Engineer: The target is a DUF423 domain-containing protein from Trypanosomatidae.

Target sequence: MVSIPLLYSGVLGFTGVVAGAVGSHALKAKTAEERNAFIIGSQYQLMHSIAALGAIGLSQAVRSWNPVAAKRLQIAASMFLLGTTLFSGTVYARVFGAPKSMGQLAPAGGYILMGGWACLIAAAVAL

Starting minibinder: GIIAKILLTAFIRVVQKILDDVDDDDDDDKDKKKRAKIIVKPFAAIVGTPIILLVDWVDDDDDDQ

The two are predicted to dock like this:
Amino acid sequence: MVSIPLLYSGVLGFTGVVAGAVGSHALKAKTAEERNAFIIGSQYQLMHSIAALGAIGLSQAVRSWNPVAAKRLQIAASMFLLGTTLFSGTVYARVFGAPKSMGQLAPAGGYILMGGWACLIAAAVAL
Amino acid sequence: GIIAKILLTAFIRVVQKILDDVDDDDDDDKDKKKRAKIIVKPFAAIVGTPIILLVDWVDDDDDDQ
Repeated sequence: MVSIPLLYSGVLGFTGVVAGAVGSHALKAKTAEERNAFIIGSQYQLMHSIAALGAIGLSQAVRSWNPVAAKRLQIAASMFLLGTTLFSGTVYARVFGAPKSMGQLAPAGGYILMGGWACLIAAAVAL
Repeated sequence: GIIAKILLTAFIRVVQKILDDVDDDDDDDKDKKKRAKIIVKPFAAIVGTPIILLVDWVDDDDDDQ
């Protein structure tokens, strides 16, 4: 059976590298501000896909003897994956013409990412 | 699971509000509004699918939950 969270972490990491290349080399018609936002989105995507990978791995490593920490790490990983999908996805969508009102989803994604880091801290306390 | 459904419903309501705001915008450019909607709908699918899969993973990875 395929590990859905690991698969999605890999997909986000892969597409984060692609998005970084796109933001650095392929958006010449966009303003400098738009290119910078795209690059930041790609950096956040790569950073938090790696954070999710670490949280998934540590959750599996501790679940047999510390199910409380393992659950908190699962929550952190899910928040990293969902938060970066929302944050970076909104950034990319806005660069390519999504409505201005959609921009409010980028801060929402950012708060989810911060929540993921809070859950990681909570997991460390439970260890 | 029920948590995933609640979160997905909340997200879809936000997406509907964004689409309604595009329709209510006093910008007369119908092609711009159509293009904006073409981007929002696949974006909603890309975000919505992982909500279900990842939240259910948290809820369902142990049989004793």

Analyst: All structures and binding outcomes here are computed, and none is measured.

Engineer: Is a candidate with glutamine in place of the binder's Pro50 likely to gain or lose affinity?

Analyst: It is predicted to gain, and becomes the running best. On the binder's second helix, Gln50 keeps proline's packing against target Tyr8 and Leu82, and adds hydrogen bonds to Thr85 and the Leu81 backbone. The benefit could come from those bonds or from removing a proline, which tends to distort helices.

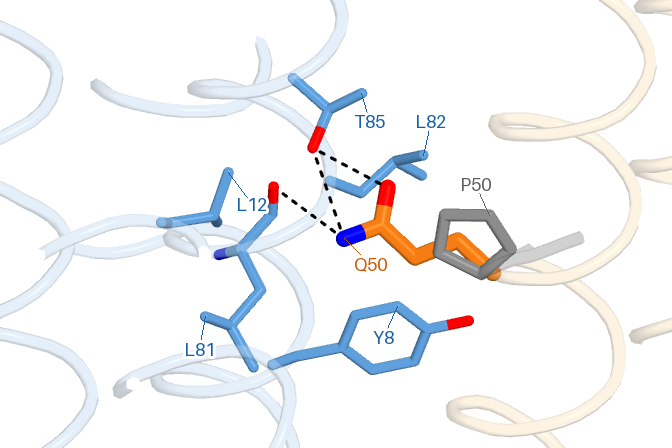
Glutamine in place of Pro50 near target Tyr8, Leu81, Leu82 and Thr85, with the old side chain gray, the new orange and target residues blue. Throughout, dashed lines are the polar contacts of just the one model drawn; the text counts only contacts that most of the models share.

Engineer: Tell me plainly whether leucine in place of Val58, with alanine in place of Asp63, helps or harms.

Analyst: Neither, as modelled, so both are dropped. Like valine, Leu58 touches target Gln74 and makes a backbone hydrogen bond to Lys71; it also reaches Ile75. Binder position 63 has no lasting contact either way.

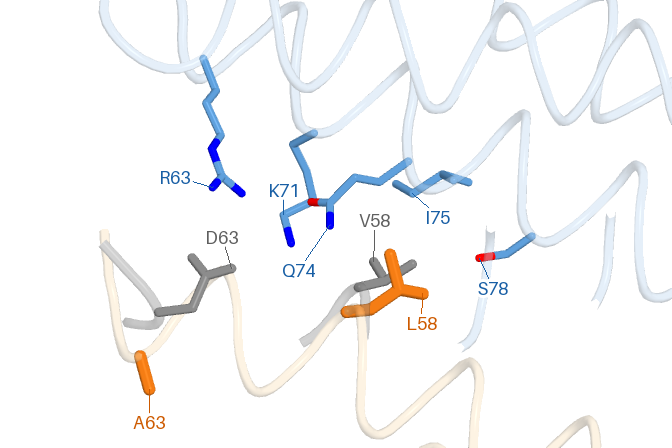
Leucine in place of Val58 and alanine in place of Asp63, with target Lys71, Gln74 and Ile75.

Engineer: My colleague thinks arginine in place of Leu8, with alanine in place of Asp63, weakens binding. Is that true?

Analyst: No, predicted binding is stronger, and both join the running best. Neither position holds the target before or after. Binder Gln50 gains packing against target Thr85, but the contacts don't show which substitution is responsible.

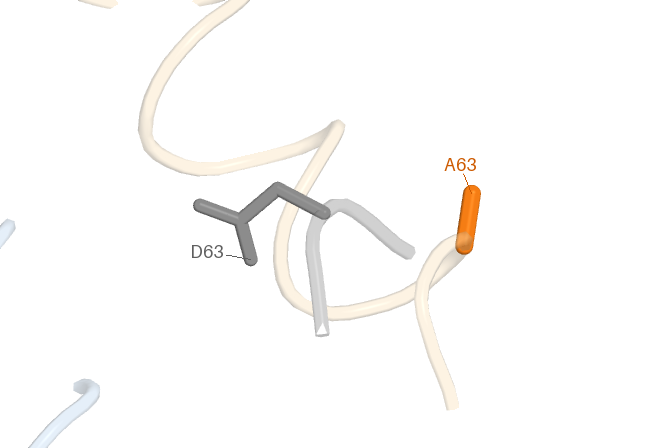
Alanine in place of Asp63, with the old binder overlaid on the new pose.

Engineer: How does binding shift, if at all, with glutamate in place of Asp31?

Analyst: No shift is predicted, so Asp31 stays. The charge is conserved, and neither side chain settles against the target.

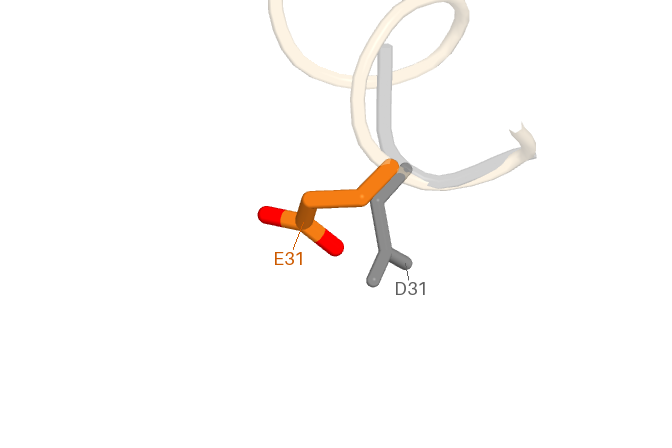
Glutamate in place of the binder's Asp31.

Engineer: Predict the consequence of asparagine in place of Ile18 and valine in place of Ile39.

Analyst: Much weaker engagement is expected. On the first helix, Asn18 still hydrogen-bonds to target Ser101 but loses isoleucine's contact with Leu105. On the second, Val39 keeps target Ala93 and trades Gly97 and Ala98 for Phe96. Reduced hydrophobic coverage at either position could be the cause.

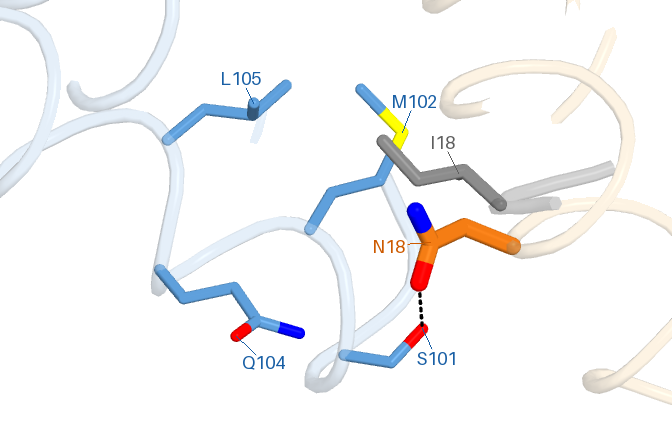
Asparagine in place of Ile18, near target Ser101, Met102 and Leu105.

Engineer: Tag methionine in place of both Val14 and Gln50 as better, worse or a tie.

Analyst: Worse, by prediction. Met14 rests against target Leu105, which valine only grazes. Met50 keeps only target Tyr8, giving up Leu82, Thr85 and glutamine's hydrogen bonds. Neither substitution can be blamed alone.

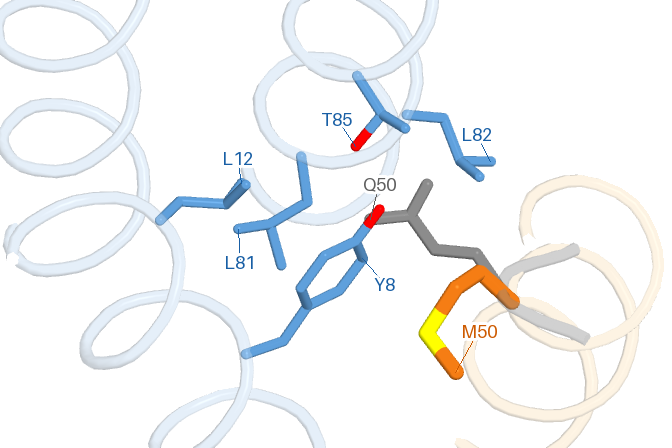
Methionine in place of Gln50, near target Tyr8, Leu82 and Thr85.

Engineer: Assess whether glutamine in place of Ile18, with tyrosine in place of Phe43, gains or loses affinity.

Analyst: A large loss is predicted. In the running best, Ile18 covers target Ser101, Met102 and Leu105, while Phe43, on the second helix, lies against target Thr85, Leu86, Gly89 and Met102. Added polarity may suit these patches poorly, but this candidate's placement is too uncertain to read new contacts.

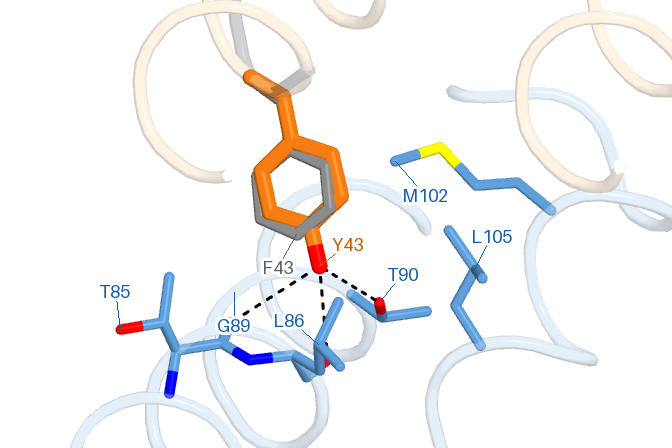
Tyrosine in place of Phe43, with target Thr85, Leu86, Gly89 and Met102.

Engineer: Does glutamine in place of Trp57 help or harm?

Analyst: It greatly harms modelled binding. Late in the second helix, Trp57 spans target Pro5, Gln74 and Ala77. Glutamine keeps only Gln74 of these, and hydrogen-bonds to Ser78 and Lys71. Farther off, binder Ile39 loses target Gly97 and Ala98, suggesting that the broad ring helps seat the whole helix.

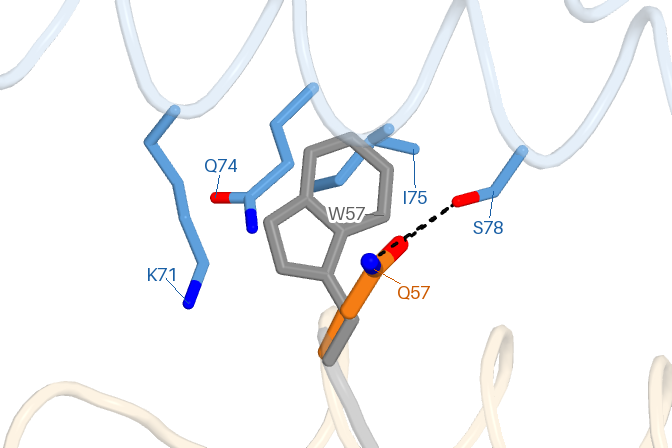
Glutamine in place of Trp57 near target Lys71, Gln74 and Ser78, with the old binder overlaid on the new pose.

Engineer: Is my colleague right to expect poorer binding with threonine in place of Lys5?

Analyst: No, computed binding is comparable, and Lys5 stays. This first-helix position makes no persistent target contact with either side chain.

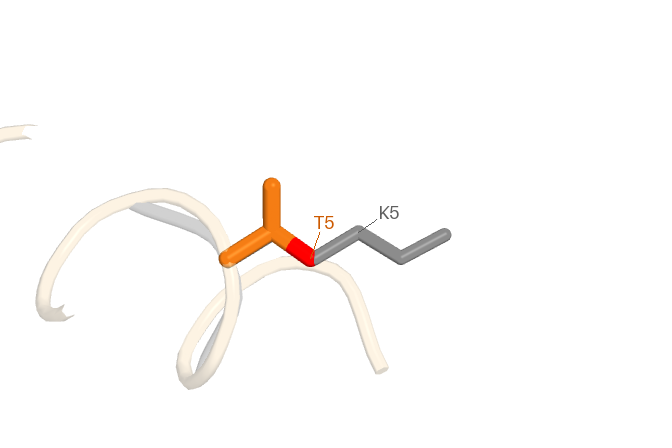
Threonine in place of the binder's Lys5.

Engineer: Could you tell me how binding shifts with tyrosine in place of Phe43 and methionine in place of Leu54?

Analyst: The predicted shift is downward. Tyr43 gains hydrogen bonds to target Thr90 and the Leu86 backbone, but loses packing against Thr85 and Leu86. Met54 keeps target Pro5 and Leu81 while losing Tyr8 and Ser78, and binder Gln50 loses its hydrogen bonds. The new bonds apparently don't offset the disturbed fit, whichever substitution causes it.

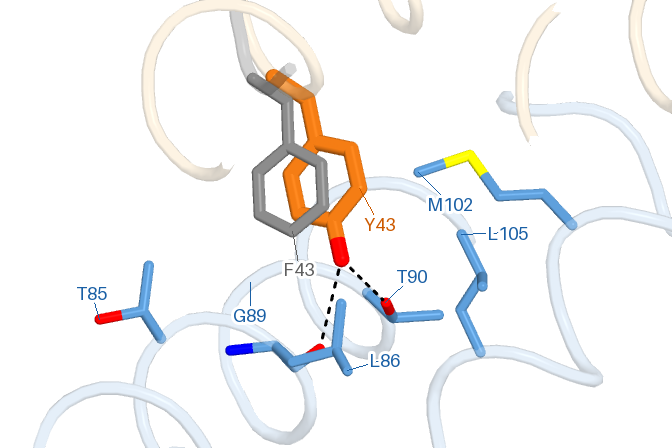
Tyrosine in place of Phe43, near target Leu86, Gly89 and Thr90.

Engineer: What happens to engagement with lysine in place of Ile38 and alanine in place of Gln50?

Analyst: No change is expected, so the running best stands. Position 38 has no stable target contact either way. Ala50 keeps only target Tyr8, as methionine does, so these lost contacts alone don't explain the methionine candidate's decline. Unless Lys38 compensates, glutamine's hydrogen bonds seem dispensable, and removing proline may matter more.

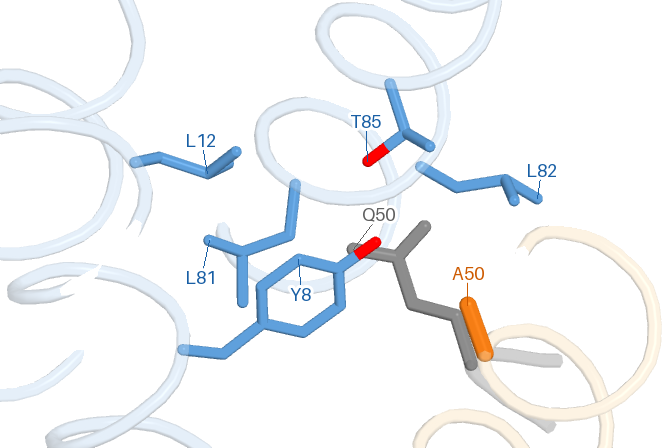
Alanine in place of Gln50, near target Tyr8, Leu82 and Thr85.

Engineer: Better, worse or a tie for glycine in place of Pro42?

Analyst: Better, as predicted, and Gly42 joins the running best. Neither residue holds the target, but binder Arg35 gains a hydrogen bond to the backbone of target Phe96, while binder Ile18 loses packing against target Ser101. Removing proline may let the second helix settle more comfortably.

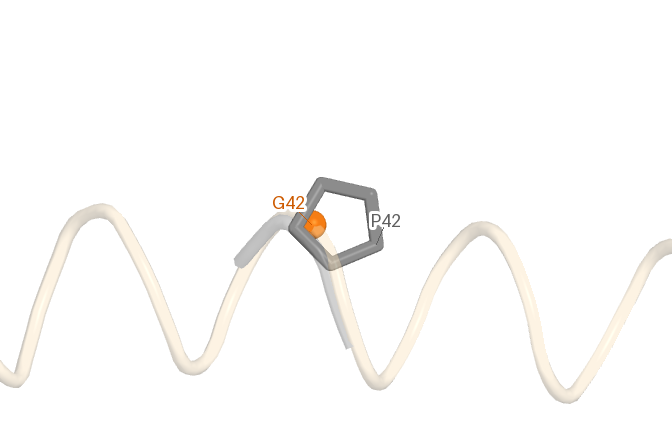
Glycine in place of the binder's Pro42.

Engineer: Is affinity likely to rise or fall with asparagine in place of Asp24 and alanine in place of Lys34?

Analyst: Predicted affinity holds, and neither is kept. Both remove a charge at positions lacking regular target contact before or after.

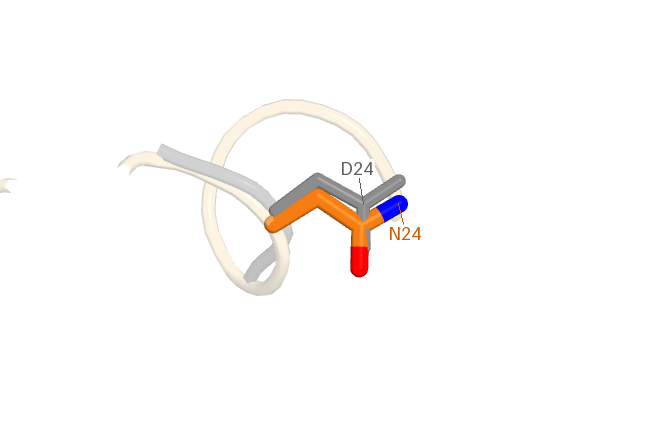
Asparagine in place of the binder's Asp24.

Engineer: Plainly, does threonine in place of Val14 help or harm?

Analyst: Neither, really, in the prediction, so Val14 stays. Valine skims target Leu105, and the similarly sized threonine only brushes Gln104 and Leu105.

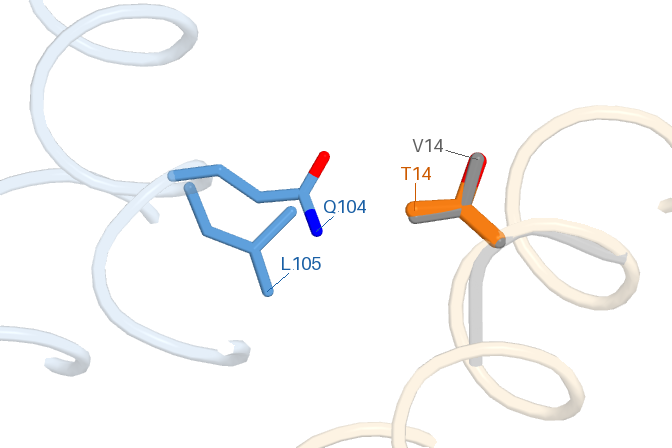
Threonine in place of Val14, near target Gln104 and Leu105.

Engineer: My colleague suspects a candidate with methionine in place of Trp57 binds more poorly. Do you agree?

Analyst: Yes, predicted binding is far poorer. Met57 keeps target Gln74 but exchanges Pro5 and Ala77 for Ile75 and Ser78. Binder Arg35 loses its hydrogen bond, and Ile39 again leaves the target's loop. Hydrophobicity without the ring appears insufficient.

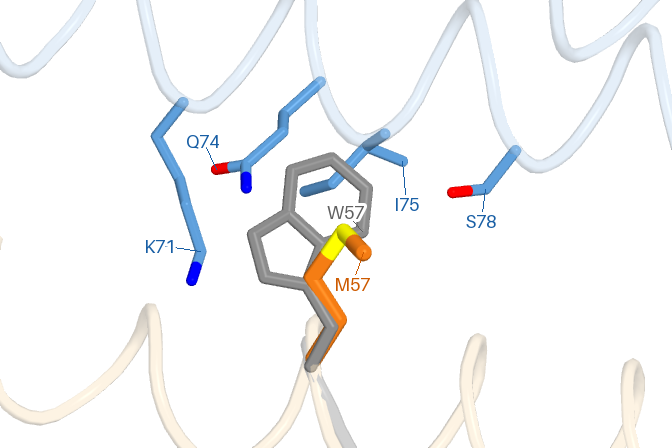
Methionine in place of Trp57 near target Gln74, Ile75 and Ser78, with the old binder overlaid on the new pose.

Engineer: Which way, if any, does binding move with asparagine in place of Trp57?

Analyst: Sharply downward, as modelled. Asn57 retains only target Pro5, and binder Leu53 and Leu54 also lose packing. This small polar side chain presumably cannot bridge the surface that tryptophan covers.

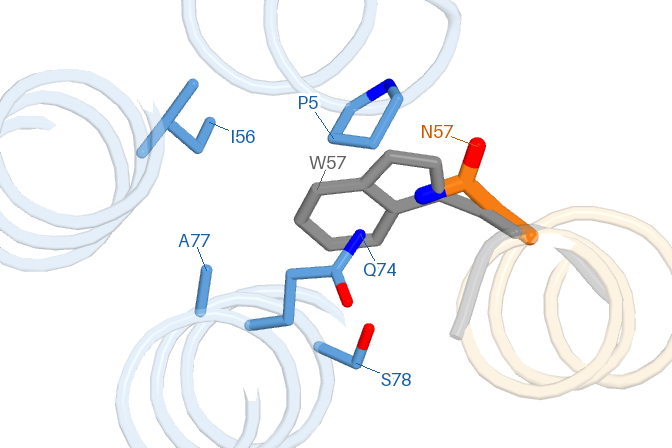
Asparagine in place of Trp57, with target Pro5, Gln74 and Ala77.

Engineer: Predict the effect of proline in place of Thr49 and phenylalanine in place of Leu53.

Analyst: Weaker engagement is expected. Pro49 loses threonine's faint touch on target Tyr8, while Phe53 keeps target Ile4 and swaps Tyr8 for Pro5. Binder Gln50 trades its hydrogen bond to target Leu81 for one to Tyr8. Proline may bend the second helix, though the bulkier phenylalanine could also be responsible.

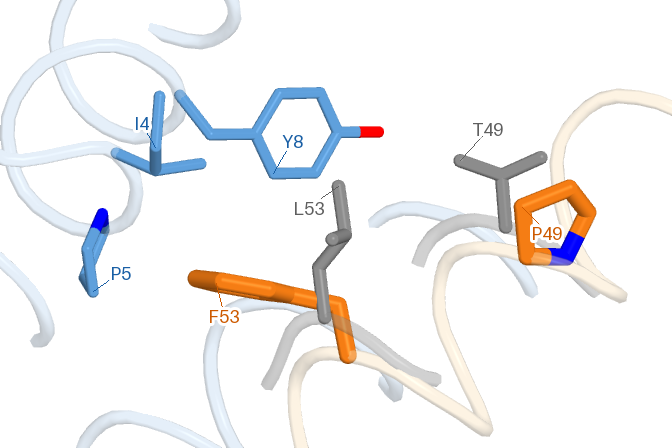
Proline in place of Thr49 and phenylalanine in place of Leu53, with target Ile4, Pro5 and Tyr8.

Engineer: Which candidate is best overall?

Analyst: The one carrying Arg8, Gly42, Gln50 and Ala63. It is predicted to bind far better than the start, with a confidently modelled interface.

Final sequence: GIIAKILRTAFIRVVQKILDDVDDDDDDDKDKKKRAKIIVKGFAAIVGTQIILLVDWVDDDDADQ

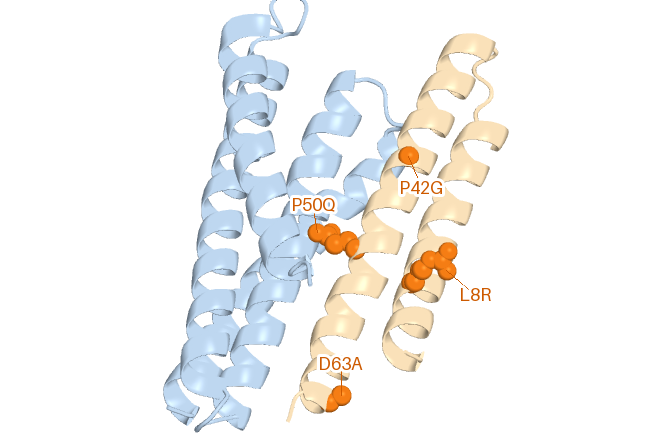
The whole final complex, with the target pale blue, the binder pale orange and side chains that differ from the start as orange spheres.

Engineer: What does this target want from a binder?

Analyst: The predictions favor a long, mostly hydrophobic helical face. The clearest preference is tryptophan at binder position 57, against target Pro5, Gln74 and Ala77; glutamine, methionine and asparagine all fall far short.

They also favor keeping aromatic Phe43 over target Gly89, aliphatic Ile18 against target Met102 and Leu105, Ile39 by the target's loop at Gly97 and Ala98, and Leu53 and Leu54 around target Tyr8. That evidence comes from paired substitutions, so each position's share is uncertain.

At binder position 50, glutamine is preferred to proline beside target Thr85, though alanine may serve. Polar contacts flank the face: binder Arg35 bonds to the backbone of target Phe96, and binder Asp61 and Asp62 form salt bridges with target Arg63 and Lys71, respectively.

The predictions argue against prolines in the second helix, and against trading hydrophobic packing for extra hydrogen bonds.